The target is an EthD domain-containing protein from Chloroflexota, and the sequence used here may represent a single domain of it.

Target sequence: MYKLVILFEQPLDEQEFQVNWQKFMGLAEKLPRLRREIVSRVEQVVHAPDGRQYTRIHELIFDSRDALETALQSKAGLAAGQFLQAFTLGRMVLLTAEHMEAGEKDFRK

The site is a hydrophobic pocket formed by helices and strands, with polar and charged residues around its rim. The binder is an antibody Fv.

Starting design: VH: QVQLVQSGAEVKKPGASVKVSCKAFGYTFTDYEIHWVRQAPGQGLEWVGWIIPLWPITNYAQKFQGRVTMTRDTSISTAYMELSRLRSDDTAVYYCARNNPNVIGLDIWGQGTMVTVSS VL: DIQMTQSPSSVSASVGDRVTIACRASESVRNYLNWYQQRPGKAPQLLIYAASNLQSGVPSRFSGSGSGTDFTLTINSLQPEDFATYYCQQTYSRYRTFGGGTKLEIK

Here is the predicted structure of the unmutated complex.
């Protein structure tokens, strides 16, 4: 599986960010071929060499890189991307990754 | 082998729009930002903005907000910059350049596109 | 925006000379500072990234130093092909900004 990861930088106005991030989630959930959405609230940055602070981790998981690219290029993808830029002004880390995971059942073998 | 090839020179009248293309070769187009930088005759470099072709997502310098639009077509690995409501002081060479995220630097540049705005 | 000030605006030097070009940021950009070379009639080329790292293929006579607000590009043993304009650029802010440039003329 393949994923898009968005690491949101700490905003100046947390309440304004929260409202916009909730709206962004609504737009992102309309992406075609989306398999999973994982959202995490960052509690503490333990180490960052450049001292940057982060508030949210947002993972969008697809079957393949091709599925991810097709989703982002869709009408829903364009709307989500346009809104993401509008409320973050590019203050985020955007990366792609191969997604691999194991269930709890696999750990004790 | 890694290169950016831009569209040819343009001559425009004030009030018109121009759209410059930038085709990427020899690398995965959607893995890298494309920046646009202009240079008026005899002047220094001025950053216009960037696009993340993967999505896309754009970021424009404040001076150009509302007049510039950056787009791309991933099927032909091509980025575009459109500048509207042209003025004579928009006369410049317009460069596209790839940002290498590992160094945070514009490591590959197009040859430039001369845009001349005159009545 | 973070303003980048280069000095001098031009310099005249001979082959074999050591040349130093300064760049100052209006606020700290840490080490997020690049240097570009632009030869007459050509596109710019990346020389130095993160204040002091040479881009692949750049001759070792080029070096960069500094952090925070004050940065220096040094060319040891100037060569004829070094006749160009040099630009610093900060990459710390979401809005990139270039310095005004330093034109190096071979005398």
């Amino acid at each position: 599986m393949y994923k898009l990861v968005i690491l949101f930088e700490q905003p100046l106005d947390e309440q304004e960010f929260q409202v916009n991030w909730q709206k962004f989630m609504g737009l992102a959930e309309k992406l075609p071929r989306l398999r999973r959405e994982i959202v995490s609230r960052v509690e503490q940055v333990v180490h960052a060499p450049d001292g940057r602070q982060y508030t949210r981790i947002h993972e969008l998981i697809f079957d393949s890189r091709d599925a991810l690219e097709t989703a982002l290029q869709s009408k829903a993808g364009l709307a989500a991307g346009q809104f993401l830029q509008a409320f973050t002004l590019g203050r985020m880390v955007l990366l792609t990754a191969e997604h691999m995971e194991a269930g709890e059942k696999d750990f004790r073998k | 082998q890694v290169q950016l090839v831009q569209s040819g020179a343009e001559v425009k009248k004030p009030g018109a729009s121009v759209k410059v293309s930038c085709k990427a070769f020899g690398y995965t187009f959607t893995d890298y930002e494309i920046h646009w930088v202009r240079q008026a005759p005899g002047q220094g470099l001025e950053w216009v903005g960037w696009i993340i072709p993967l999505w896309p997502i754009t970021n424009y310098a404040q001076k150009f907000q509302g007049r510039v639009t950056m787009t791309r077509d991933t099927s032909i690995s091509t980025a575009y910059m459109e500048l509207s409501r042209l003025r004579s002081d928009d006369t410049a060479v317009y460069y596209c350049a790839r940002n290498n995220p590992n160094v945070i630097g514009l490591d590959i540049w197009g040859q430039g596109t001369m845009v001349t705005v005159s009545s | 925006d973070i303003q980048m000030t280069q000095s001098p605006s031009s310099v005249s030097a001979s082959v074999g000379d050591r040349v130093t070009i300064a760049c100052r940021a209006s606020e700290s950009v840490r080490n997020y500072l690049n240097w570009y070379q632009q030869r007459p009639g050509k596109a710019p080329q990346l020389l130095i990234y993160a204040a002091s790292n040479l881009q692949s293929g750049v001759p070792s006579r080029f070096s960069g130093s500094g952090s925070g607000t004050d940065f220096t590009l040094t060319i040891n043993s100037l060569q004829p092909e070094d006749f160009a304009t040099y630009y610093c650029q900060q990459t710390y802010s979401r809005y990139r900004t270039f310095g005004g440039g330093t034109k190096l003329e071979i005398k």

All structures here are computed, as is the direction of every change in binding, and none has been checked by experiment. Binder residues carry H: for the heavy chain or L: for the light chain, numbered sequentially along each; target residues have no prefix.

At the start, CDR-H2 supplies most of the interface. H:W55 sits in the pocket, flanked by H:I52, H:L54 and H:I57. H:T30 and H:D31 engage R65, while the light chain reaches D50, R52 and L89. Each step modifies the template, meaning the best design so far.

## Step 1: H:N59T

H:N59, in CDR-H2, only grazes Q85 and L89. Its replacement by threonine is predicted to be tolerated, and the template stays. H:T59 still brushes Q85, and H:L54 picks up packing against L68. Neither short polar side chain appears to reach far enough to contribute much.

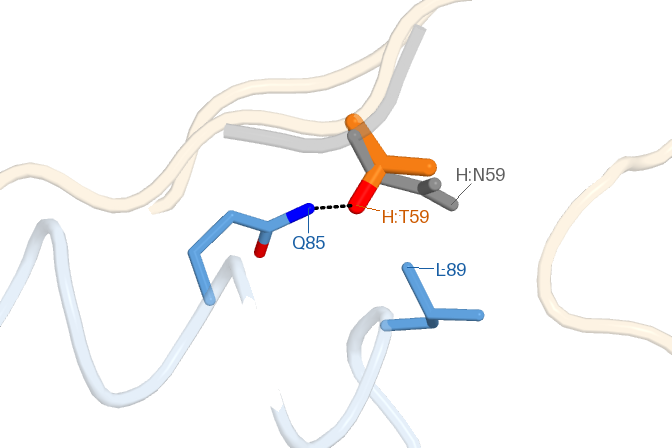
H:N59T beside Q85 and L89, with the old side chain gray, the new one orange and target residues blue. Dashes in these pictures mark polar contacts in a single prediction; the description keeps to bonds found in a majority of the models.

## Step 2: H:D31G and H:W55Y

H:D31, in CDR-H1, forms a salt bridge with R65. H:W55 nestles among L4, I6, L72, A80, G81, L84 and L94 and hydrogen-bonds to the G77 backbone. Glycine and tyrosine together bring a large predicted loss. The complex cannot be modelled reliably. Removing the charge pair and underfilling the pocket are both plausible causes, and this step cannot separate them.

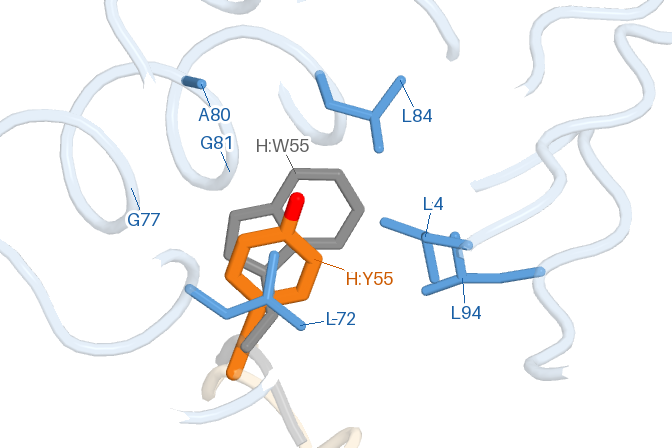
H:W55Y among L4, L72, G77, L84 and L94.

## Step 3: H:L54I

H:L54, in CDR-H2, rests against the helical residues E69 and L72. With isoleucine, predicted affinity is essentially unchanged, so the template keeps leucine. H:I54 meets the same residues, suggesting that a hydrophobic side chain of this size fits with either branching pattern.

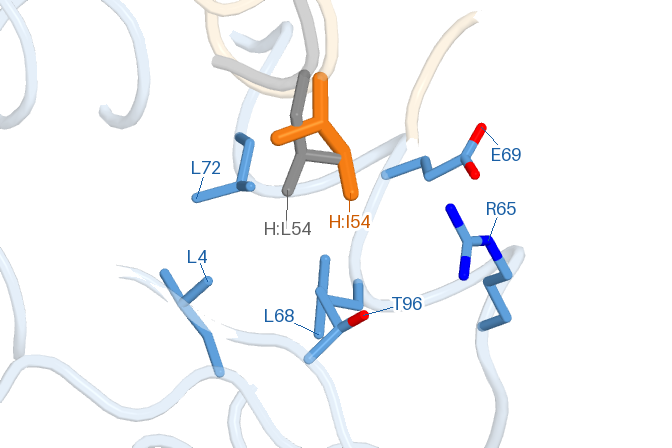
H:L54I near L68, E69 and L72.

## Step 4: H:L54T and L:R94Y

Threonine replaces the leucine lying against E69 and L72. Tyrosine replaces L:R94 of CDR-L3, which contacts L89, hydrogen-bonds to its backbone and sits near the like-charged R91. By the model, this design is far less likely to bind. H:T54 hardly reaches L72, and L:Y94 leans on R91 instead of L89. Any relief of charge repulsion seems outweighed by the lost packing and hydrogen bond, though each replacement's share is unknown.

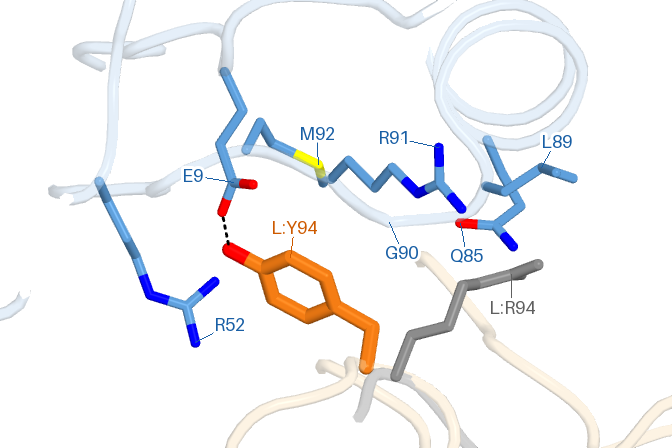
L:R94Y with L89, G90, R91 and M92.

## Step 5: H:P56L

H:P56 follows the pocket tryptophan in CDR-H2 and makes only glancing contact with L78. Leucine gives a predicted gain, and H:P56L enters the template. The new side chain packs against L78, probably because its greater reach lets it cover hydrophobic helix surface that proline leaves open. Freeing the backbone from the proline ring may also play a part.

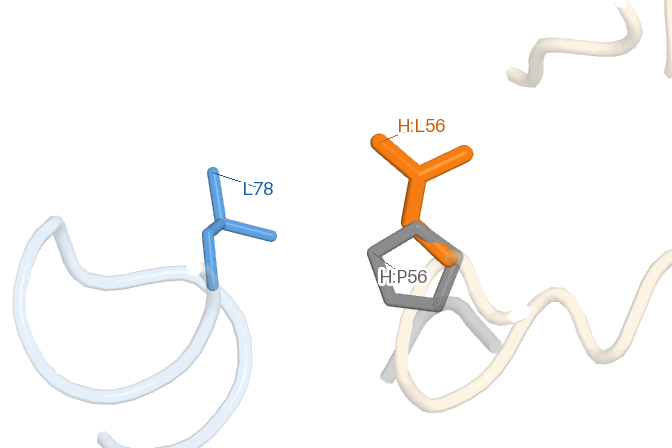
H:P56L next to L78.

## Step 6: L:Y32H

L:Y32, in CDR-L1, skims D50 and R52. Histidine makes no appreciable difference to predicted binding and is not carried forward. L:H32 retains only a faint contact with R52, consistent with a peripheral position that contributes little.

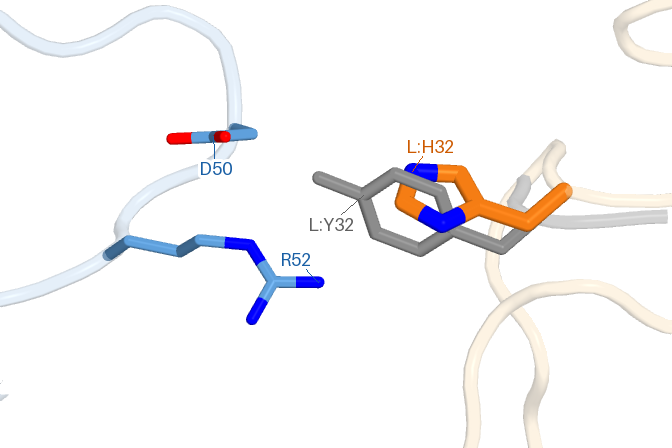
L:Y32H near D50 and R52.

## Step 7: H:T30D and H:W55F

In the current template, H:T30 of CDR-H1 hydrogen-bonds to R65 and E69, and the pocket contacts of H:W55 also include F24. With aspartate and phenylalanine in their places, predicted affinity decreases sharply. No dependable structure emerges. Phenylalanine is smaller than tryptophan and lacks the ring NH that can bond to the G77 backbone, while aspartate could repel E69. Either or both may be responsible.

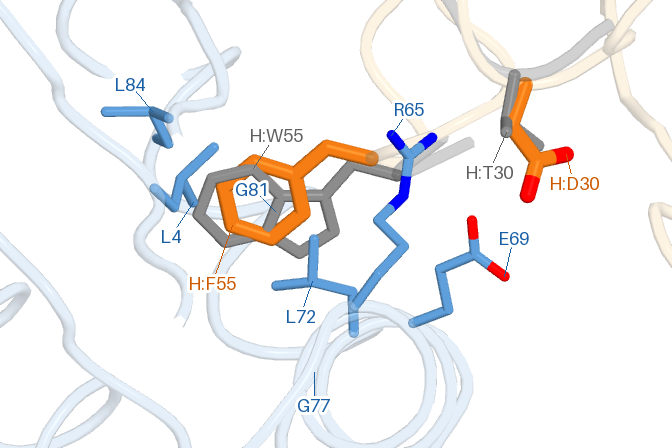
H:W55F and H:T30D with R65, E69, L72, G77 and L84.

## Step 8: H:L56T

Threonine replaces the leucine that covers L78. The result is a clear predicted loss, and the template retains H:L56. Like the original proline, H:T56 scarcely touches L78. Since threonine also frees the backbone, the advantage of leucine more likely comes from its hydrophobic reach than from the removal of proline.

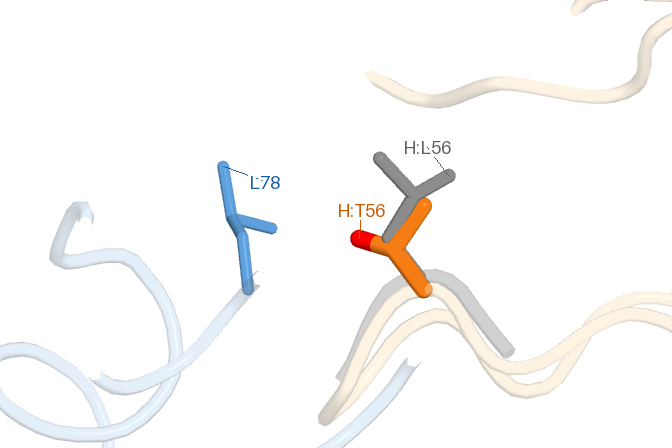
H:L56T next to L78.

## Step 9: L:Y32N

L:Y32, at the fringe of D50 and R52, becomes the smaller asparagine. The replacement is predicted to be tolerated, leaving the template as it is. L:N32 has no consistent contact with the target, so the aromatic ring appears dispensable.

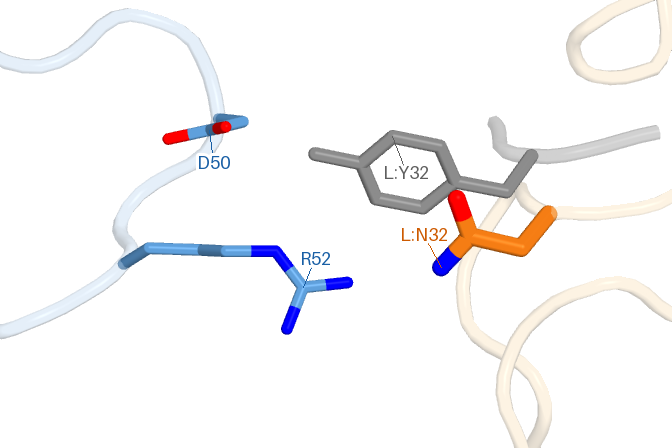
L:Y32N near D50 and R52.

## Step 10: H:L54D and L:Y32M

Aspartate replaces H:L54 against E69 and L72, and methionine replaces L:Y32 at the edge of D50 and R52. The pair is predicted to be severely damaging. The binder has no reliable placement on the target. H:L54D is the stronger suspect, because it removes hydrophobic packing and puts a negative charge beside E69, whereas L:Y32 has tolerated other replacements. Neither is tested alone, however.

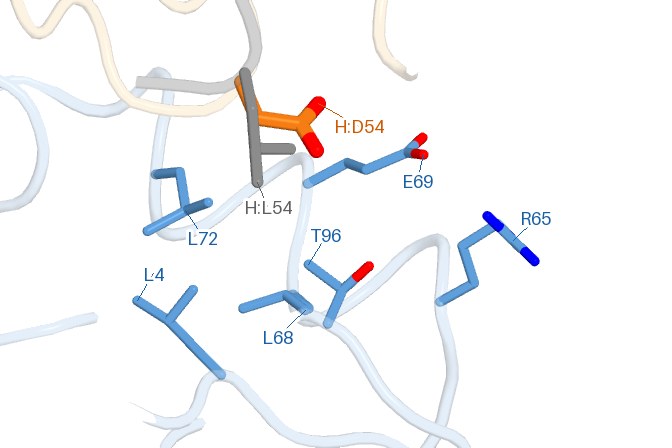
H:L54D near R65, L68, E69 and L72.

## Step 11: H:W55F and H:L56W

The tryptophan filling the pocket becomes phenylalanine, and the adjacent leucine on L78 becomes tryptophan. A large predicted loss follows. H:F55 stays in the pocket but no longer reaches I6 or F24, and the G77 hydrogen bond is gone. H:W56 still lies against L78, while H:L54 loses its contact with E69. An incompletely filled pocket is a likely cause, in keeping with the earlier designs carrying smaller rings here, although the bulk of H:W56 could also disturb the loop.

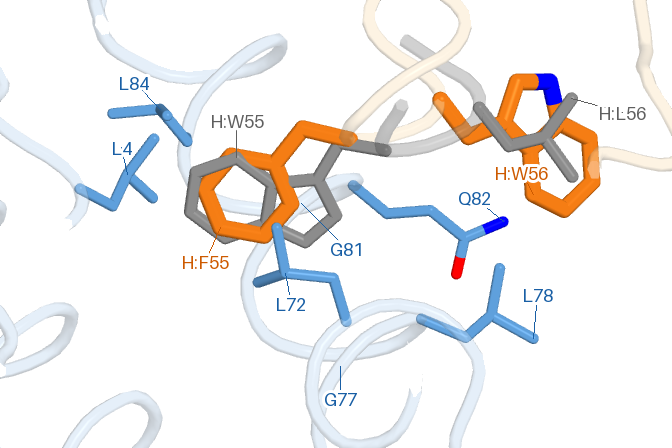
H:W55F and H:L56W with L4, L72, G77, L78 and L84.

## Step 12: H:I57T and L:R30F

In the template, H:I57 of CDR-H2 lies against G81 and Q85. L:R30 of CDR-L1 contacts D50 and hydrogen-bonds to its backbone. With threonine and phenylalanine, the design is much less likely to bind, by the model.

H:T57 contacts L84 and M92 instead, and L:F30 keeps the D50 packing without the hydrogen bond. L:Y32 gains packing against D50, the L:Y92 backbone bonds to R52, and L:R94 trades packing on L89 for R91. These additions apparently cannot offset what is lost at one or both replaced positions.

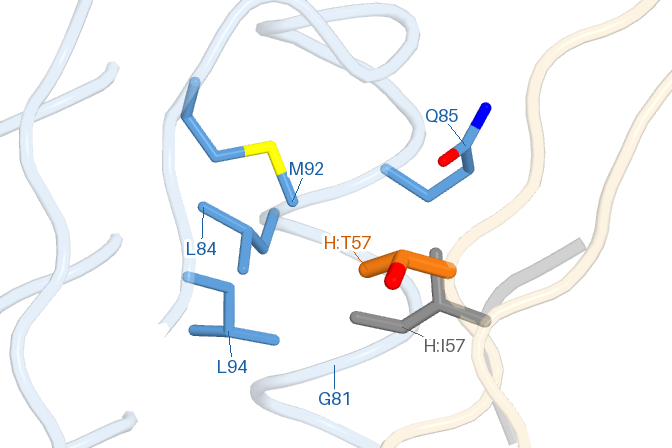
H:I57T among G81, L84, Q85 and M92.

## Step 13: H:I57S

Serine replaces the isoleucine resting on G81 and Q85, with no accompanying change. Predicted affinity decreases steeply. H:S57 hydrogen-bonds to Q85, but H:L54 loses its packing on E69, H:L56 on L78 and L:R94 on L89. Meanwhile L:R30 bonds to the P49 backbone, and L:R94 gains a salt bridge with E9 and contact with R91. Isoleucine seems to help seat the whole CDR-H2 loop, a role the new polar contacts do not fill.

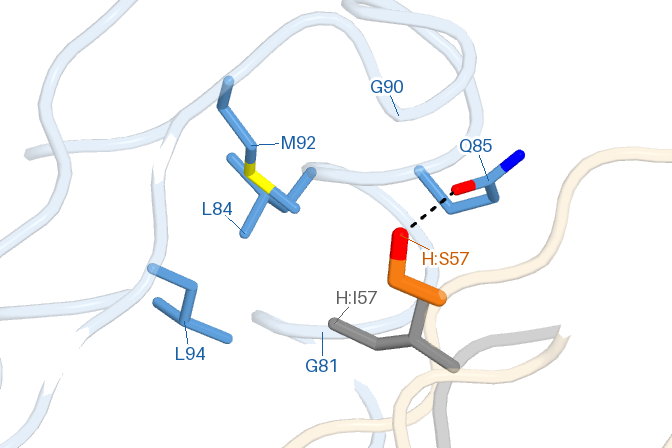
H:I57S among G81, L84, Q85 and M92.

## Step 14: H:N59Q and L:Y32K

H:N59, which just brushes Q85, becomes glutamine, and L:Y32, in marginal contact with D50 and R52, becomes lysine. The combination is predicted to be advantageous, and both replacements join the template. H:Q59 hydrogen-bonds to Q85, while L:K32 makes no persistent target contact. Glutamine's extra methylene plausibly supplies the reach that asparagine and threonine lack. Lysine might add a longer-range attraction to D50, so the gain cannot be assigned to either alone.

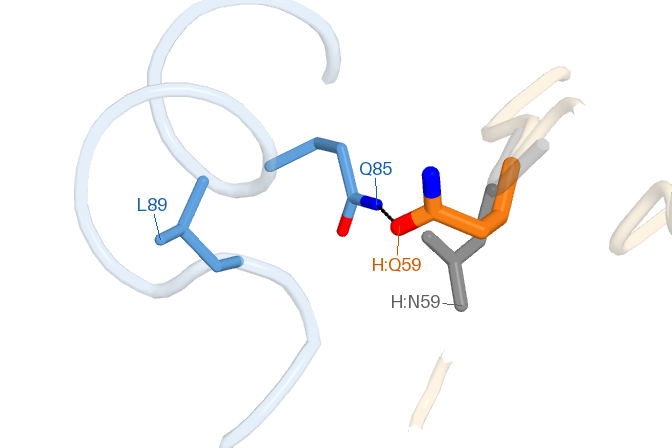
H:N59Q beside Q85 and L89.

## Step 15: H:L54G and H:I57L

Glycine removes the side chain that meets E69 and L72, and leucine replaces the isoleucine on G81 and Q85. The predicted loss is large, and neither replacement is kept. There is no trustworthy complex from which to read contacts. Glycine sacrifices packing and may loosen the loop, while leucine's different branching may fit the helix poorly, but their separate effects are unresolved.

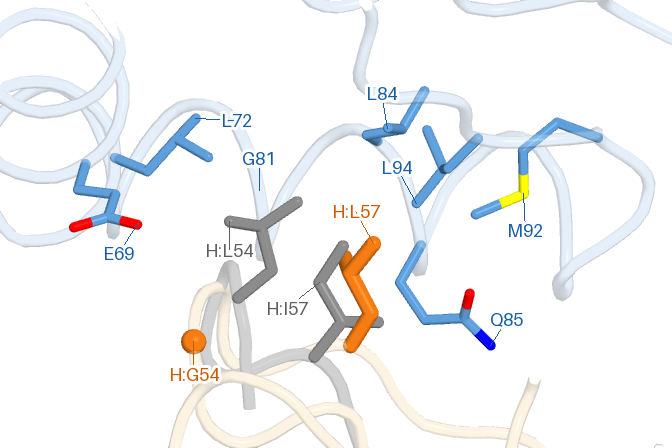
H:I57L and H:L54G with E69, L72, G81 and Q85.

## What the target wants

The best design overall carries H:P56L, H:N59Q and L:Y32K. It shows a predicted gain over the start, and its interface is modelled with confidence.

Final design: VH: QVQLVQSGAEVKKPGASVKVSCKAFGYTFTDYEIHWVRQAPGQGLEWVGWIIPLWLITQYAQKFQGRVTMTRDTSISTAYMELSRLRSDDTAVYYCARNNPNVIGLDIWGQGTMVTVSS VL: DIQMTQSPSSVSASVGDRVTIACRASESVRNKLNWYQQRPGKAPQLLIYAASNLQSGVPSRFSGSGSGTDFTLTINSLQPEDFATYYCQQTYSRYRTFGGGTKLEIK

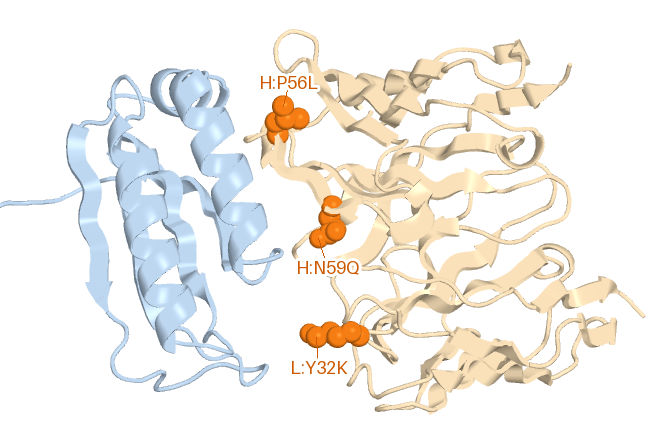
The whole final complex, with the target pale blue, the binder pale orange and side chains that differ from the start as orange spheres.

The predictions favor an interface built around CDR-H2, with H:W55 reaching I6 and F24 in the pocket and hydrogen-bonding to the G77 backbone. Around it they favor substantial aliphatic side chains: leucine or isoleucine at H:54 against E69 and L72, leucine at H:56 on L78, and isoleucine at H:57 against G81 and Q85.

At the rim, the favored design uses polar partners. H:T30 bonds to R65 and E69, H:D31 pairs with R65, H:Q59 and the H:T58 backbone bond to Q85, and framework residue H:T74 bonds to Q73. The light chain adds L:R30 at the D50 backbone and L:R94 against L89, while L:32 accepts varied side chains.

The predictions most directly disfavor small polar residues at H:56 and H:57, even where a new hydrogen bond forms. On the evidence of paired replacements only, they also argue against smaller aromatic rings at H:55 and against glycine, threonine or aspartate at H:54. Overall, they favor preserving the hydrophobic centre and extending side chains that fall just short of a chemically matching partner.